Substitutions in a minibinder designed against MraZ

A methionine near the N terminus of MraZ, a transcriptional regulator from Alphaproteobacteria, lay where two helices and a loop of a 76-residue minibinder converged. The site continued along a neighboring strand and onto a helical face that mixed hydrophobic and basic side chains. All structures and binding effects described here were computed, not measured.

Target sequence: MPLFMSKYTNKVDRKGRVSVPAQFRAALPSGFQKSIVVYQAVNHDAVECCDLLHIEKVNDSFEGFAPYSDEHDEFSLALMSGLVELTFDGNGRIILPQDLMEFAGITEYATFAGKGKTFQVWEPEAFKQELEKARNKVKEKRSMLRFRPDINSGSDKGGDNDRS

Starting binder: SKKEVVAMLAEAQNYSLEIQELVWLAQLVYVYPAQEDLVDDGYGVYDGEAAFDGLTDEEFEEFEELIKEILAYAQQ

A model of the two together, with the target as the first chain:
Amino acid sequence: MPLFMSKYTNKVDRKGRVSVPAQFRAALPSGFQKSIVVYQAVNHDAVECCDLLHIEKVNDSFEGFAPYSDEHDEFSLALMSGLVELTFDGNGRIILPQDLMEFAGITEYATFAGKGKTFQVWEPEAFKQELEKARNKVKEKRSMLRFRPDINSGSDKGGDNDRS
Amino acid sequence: SKKEVVAMLAEAQNYSLEIQELVWLAQLVYVYPAQEDLVDDGYGVYDGEAAFDGLTDEEFEEFEELIKEILAYAQQ
Repeated sequence: MPLFMSKYTNKVDRKGRVSVPAQFRAALPSGFQKSIVVYQAVNHDAVECCDLLHIEKVNDSFEGFAPYSDEHDEFSLALMSGLVELTFDGNGRIILPQDLMEFAGITEYATFAGKGKTFQVWEPEAFKQELEKARNKVKEKRSMLRFRPDINSGSDKGGDNDRS
Repeated sequence: SKKEVVAMLAEAQNYSLEIQELVWLAQLVYVYPAQEDLVDDGYGVYDGEAAFDGLTDEEFEEFEELIKEILAYAQQ
């Protein structure tokens, strides 16, 4: 299973051609390194990318009447209507479809950011803005994670606090 | 360690979309702001530990702690 990590920014030419980072291409599964699948990200103005094997596994679970889950719903609603397979050229470049470039606001530069099983392609200034939004979201989410009755109860301290 | 954090990030991919979004948010806050754009060098080896090279020890420890909290939340 691939784990896409790290951030790369590459120039996009006038035809929409852009190099996909070699580290991301190397993370693609054996036998699936000739292409990626791209589509509109569900929750962001960005392009979502993954390997074709990931898509085939999702499709195979539909054949078995896959259980209802948040992951399957998200892929079902957005993915099947807008998937595009892009083959790498001999230099590891793809041509981004114009409609995806317009959706993400990509023109001269594209930031590739690993997300785990997928990676995303962003307009660089939009990605910087998302980083700033994320700071506020983490503060809110981390407060929620820390506020748990079991954690606050301290149930197994032996009844004694370390005192100086 | 960086090796243990990479393993935790891989484990997180097996949980719900909620958990995966929390991990993504943590990376957006702690990892990607500190990361220089990496050079496309053509290596076939994927090394996730390099993602953390831009973090101070304190920043890395905060990120590691947050990932542990998220995984603990996921396991309830």

Each variant was compared with its parent, the best design at that point, beginning with the starting binder.

(1) L22P+L25I was predicted to impair binding. In binder helix 2, Leu22 had rested against target Lys141, and Leu25 against target Ala134, Lys137 and Val138. Pro22 made no lasting contact, and Ile25 only grazed Val138. Proline and β-branched side chains both suit helices less well than leucine, so either could have contributed.

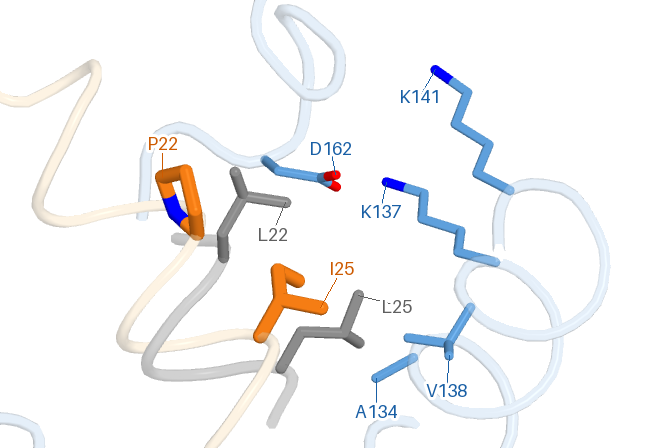
L22P+L25I, with old side chains in gray, new ones in orange and target residues, including Ala134, Lys137, Val138 and Lys141, in blue. Each close-up shows one of several predicted models, with close polar atoms joined by dashes; the text counts only contacts that most of the models share.

(2) Y46I+A72G left computed binding about level. Binder loop residue Tyr46 had hydrogen-bonded to the backbone of target Leu3 and touched Leu3, Met5, Gln23 and Ala27, whereas isoleucine met only Ala26. The ring thus appeared dispensable. Binder position 72, in helix 4, engaged the target in neither design.

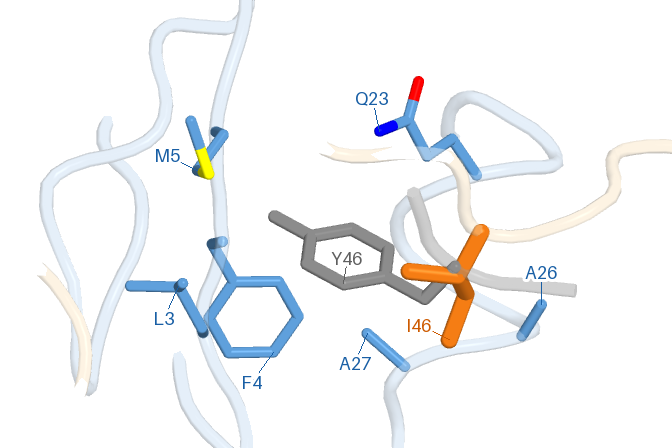
Y46I near target Leu3, Met5, Gln23, Ala26 and Ala27.

(3) With Y32N, predicted binding hardly changed. Tyr32 of binder helix 2 had lain against target Ser6, Lys7 and Phe127 and hydrogen-bonded to the Ser6 and Gly114 backbones. Asparagine merely brushed Ser6 and Lys7. The binder shifted, however, and its Gln27 took up a bond to the Gly114 backbone, perhaps compensating.

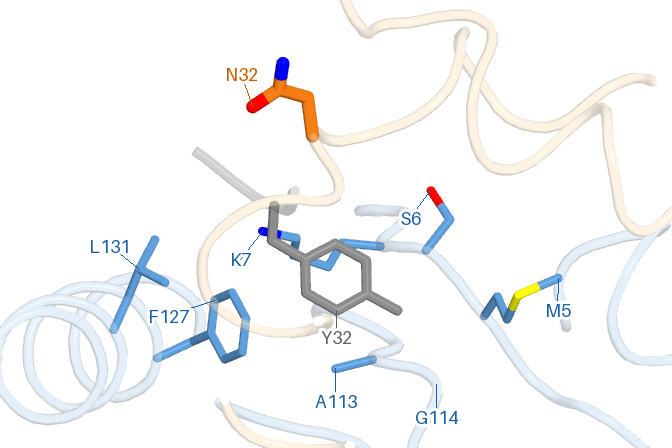
Y32N among target Ser6, Lys7, Gly114 and Phe127.

(4) W24Y+L28D, both in helix 2, was about as likely to bind as the parent, by the model. Tyr24 kept the tryptophan's contact with target Lys115 and added a hydrogen bond to its backbone. Asp28 formed a salt bridge with that lysine and still touched target Leu131, but gave up the leucine's contacts with Phe127 and Ala134. Gains and losses may have cancelled.

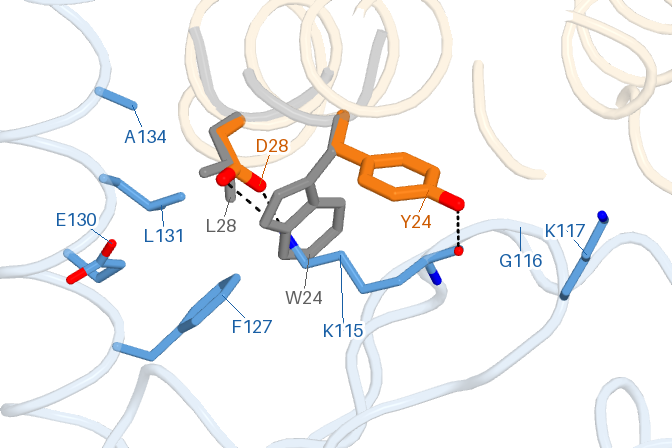
W24Y+L28D with target Lys115, Phe127, Leu131 and Ala134.

(5) Y15P+Q35D was expected to hurt binding. Both positions lay in binder loops: Tyr15 had made no lasting target contact, while Gln35 had touched target Ser6 and hydrogen-bonded with Lys7. The variant could not be placed reliably on the target, so contacts offered no explanation.

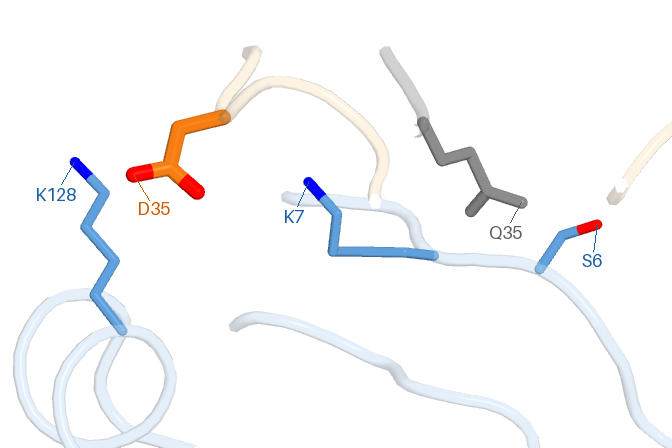
Q35D, with the variant overlaid on the parent's pose, beside target Ser6, Lys7 and Lys128.

(6) W24F was predicted to improve binding greatly. Where tryptophan had lain against target Lys115 alone, phenylalanine also reached His44 and Gln120. The smaller ring probably fitted better among these side chains than the bulky indole. This variant became the parent.

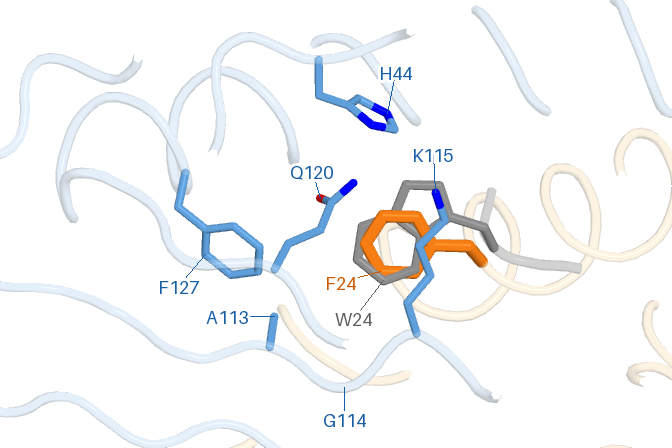
W24F among target His44, Lys115 and Gln120.

(7) F24L lowered computed binding. Leucine retained target Lys115 but lost His44 and Gln120, and the salt bridge from binder Glu21 to Lys115 disappeared. Hydrophobicity alone seemed insufficient here, with a flat, six-membered ring spanning the site better.

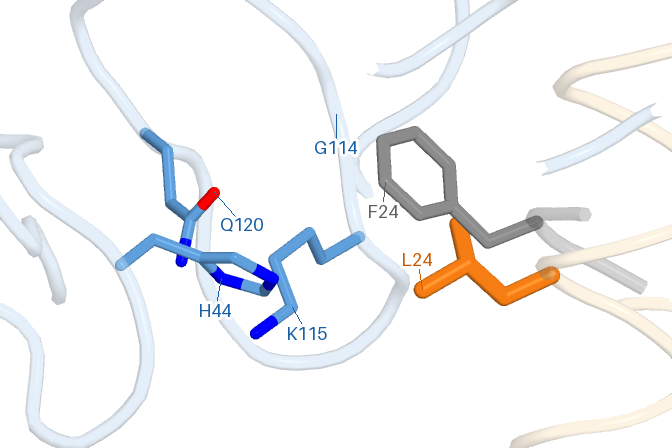
F24L with target His44, Lys115 and Gln120.

(8) Q27M+P33D raised computed binding. In helix 2, Gln27 had only skimmed target Gly114 and Lys115, whereas methionine settled against target Met5, a hydrophobic partner. Asp33 preserved the proline's contact with target Leu131 and added a salt bridge to Arg135. Either substitution could have supplied the benefit, and both joined Phe24 in the new parent.

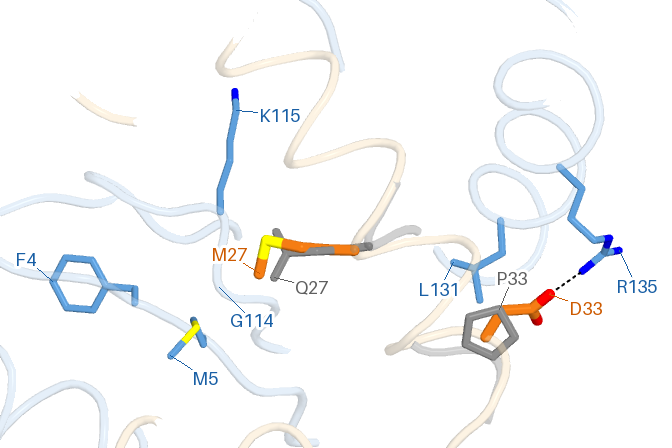
Q27M+P33D near target Met5, Gly114, Lys115, Leu131 and Arg135.

(9) F24Y made little difference to predicted binding. Tyrosine stayed against target Lys115 and Gln120, exchanging the His44 contact for a hydrogen bond to Gln120. The parent kept phenylalanine. The similarity of the two rings hinted that L28D had masked a benefit of tyrosine in variant 4, although the parents differed.

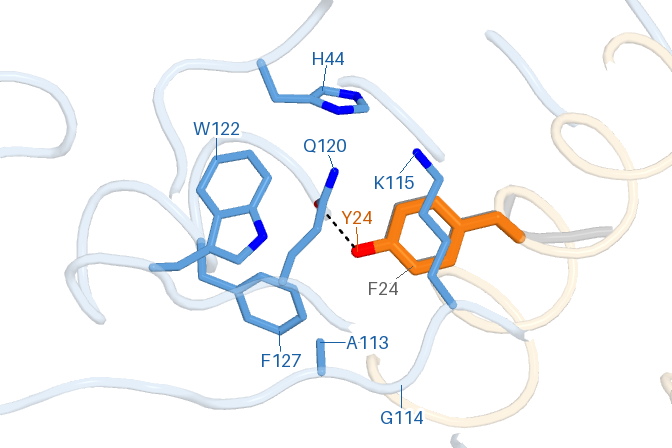
F24Y among target His44, Lys115, Gln120 and Trp122.

(10) D37E made the design less likely to bind, by the model. Binder loop residue Asp37 had lain along a target strand, forming a salt bridge with Lys7, touching Tyr8 and hydrogen-bonding to Thr9. Glutamate held none of these, and the backbone bond between binder Leu38 and target Lys7 also went. Since charge was conserved, the extra methylene probably spoiled the fit.

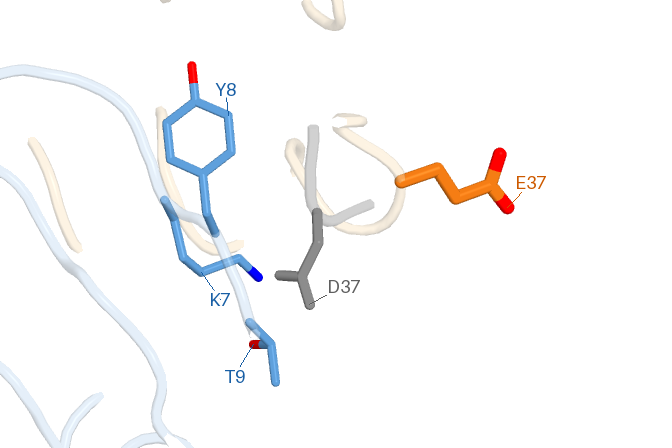
D37E beside target Lys7, Tyr8 and Thr9.

(11) Q20F+L25Y was expected to hurt binding severely. In helix 2, Phe20 rested on target Lys115, where glutamine had just brushed Lys117. Binder Glu21 lost its salt bridge to Lys115, and binder Phe24 its contact with target Gln120. Tyr25 kept target Ala134 and Lys137 but lost Val138 and Lys141. Either new ring may have crowded its surroundings.

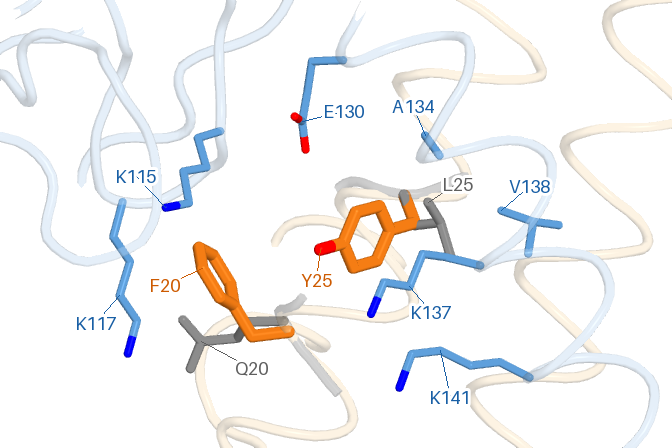
Q20F+L25Y with target Lys115, Lys117, Ala134, Lys137, Val138 and Lys141.

(12) With L25G+D33T, computed binding fell sharply. Glycine removed the side chain that had covered the target helix from Ala134 to Lys141, leaving faint contact with Ala134 and Val138. Threonine only grazed target Leu131 and Arg135 and could not form the salt bridge. Lost hydrophobic burial, lost charge pairing and a more flexible helix 2 were all plausible causes.

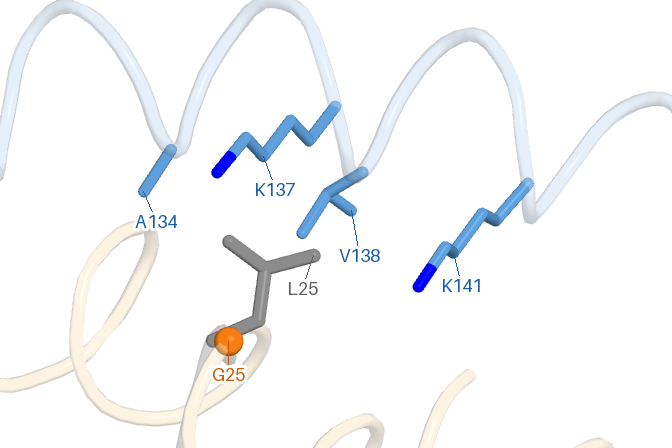
L25G opposite target Ala134, Lys137, Val138 and Lys141.

(13) V29M+Y46V was predicted to impair binding strongly. Met29, in helix 2, kept target Arg135 and Val138 but lost Ala134. Binder Val46 still touched target Ala26 and Ala27, without the tyrosine's bond to the Leu3 backbone. Because isoleucine had been tolerated at position 46, the long methionine was the likelier cause, though it was never tested alone.

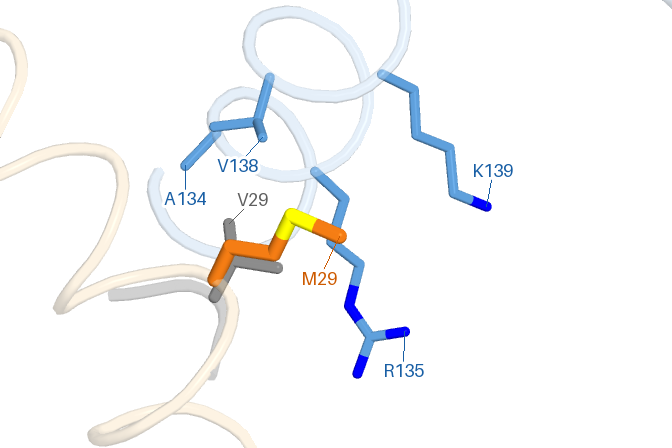
V29M near target Ala134, Arg135 and Val138.

(14) L9F+V45Q was roughly neutral for predicted binding. In helix 1, Phe9 added target Gly116 to the leucine's contacts with Leu3 and Met5, while binder Met27 lost its contact with Met5. Binder loop position 45 bonded to target Gln23 through its own backbone in both designs, which may explain its tolerance.

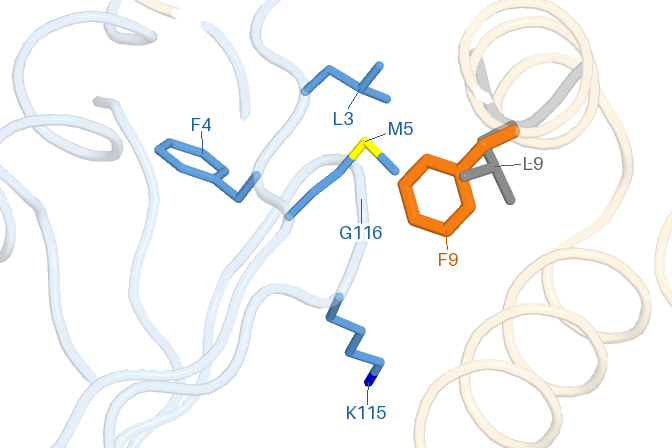
L9F beside target Leu3, Met5 and Gly116.

(15) For L25Q+D37A, computed binding went down. Of the leucine's partners on the target helix, polar Gln25 retained only Ala134. Binder Ala37 still touched target Lys7 and Tyr8 but could form neither the salt bridge nor the bond to Thr9. Both losses plausibly mattered, in unknown proportion.

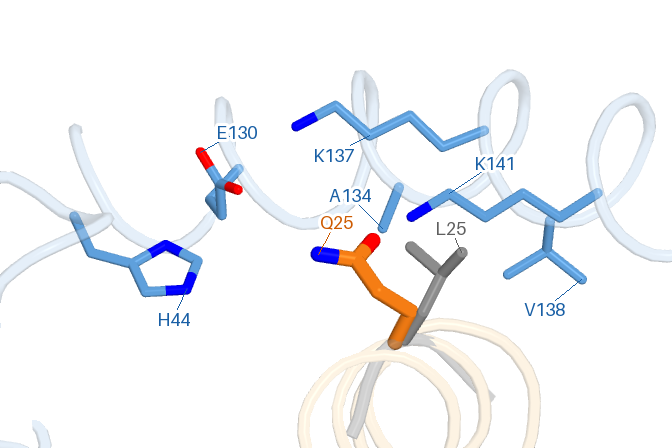
L25Q opposite target Ala134, Lys137, Val138 and Lys141.

(16) Y32D+D40W was far less likely to bind, by the model. Binder Tyr32 had sat among target Ser6, Lys7, Ala113, Gly114 and Phe127. Asp40, in the binder's loop, had touched target Tyr8 and Pro21 and hydrogen-bonded to the Ala22 backbone. No dependable complex emerged, leaving the cause unresolved. Given the tolerance of asparagine at position 32, the new charge there or the bulk at 40 seemed likelier than loss of the tyrosine ring alone.

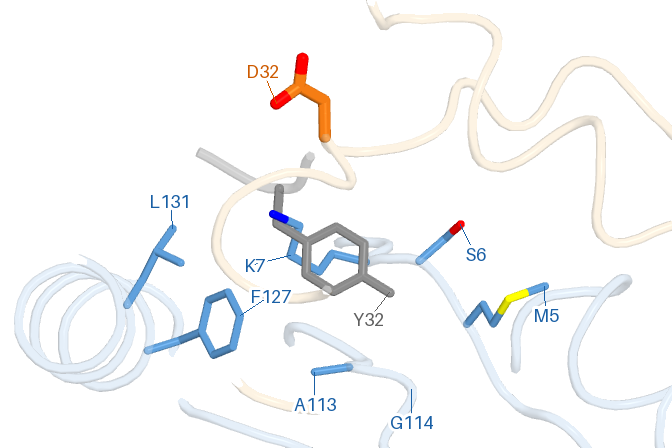
Y32D among target Ser6, Lys7, Ala113, Gly114 and Phe127.

The best design overall was variant 8, which carried W24F+Q27M+P33D and was predicted to bind far better than the starting binder.

Final binder: SKKEVVAMLAEAQNYSLEIQELVFLAMLVYVYDAQEDLVDDGYGVYDGEAAFDGLTDEEFEEFEELIKEILAYAQQ

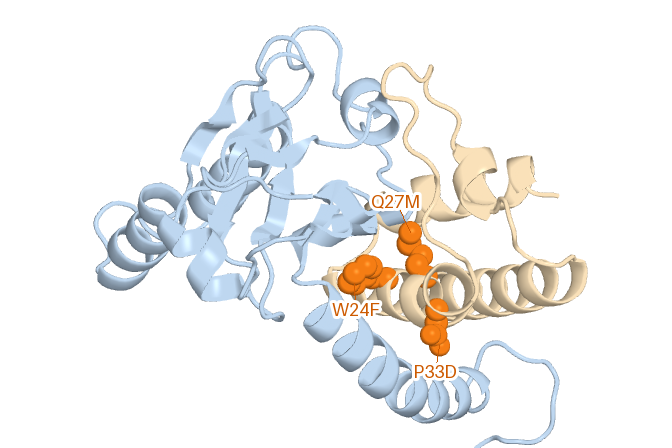
The final complex, with MraZ in pale blue, the binder in pale orange and the W24F+Q27M+P33D side chains as orange spheres.

The predictions favored an interface carried by binder helix 2 and the loop after it. Single substitutions gave the clearest preferences: phenylalanine or tyrosine at position 24, against target Lys115 and Gln120, and a short acidic side chain at 37, against target Lys7 and Thr9. Paired substitutions suggested keeping aliphatic Leu25 and compact Val29 on the target helix around Ala134 and Val138, and combining Met27, against target Met5, with Asp33, opposite target Arg135. Binder Tyr32 and Tyr46 made broad contacts, yet each could be replaced in one variant at little predicted cost.

The predictions disfavored tryptophan or leucine at binder position 24, glutamate at 37, and every pair that replaced Leu25 or introduced a proline, as well as V29M+Y46V and Y32D+D40W. Matching charge or hydrophobicity appeared insufficient on this target unless the side chain's length and shape also fitted.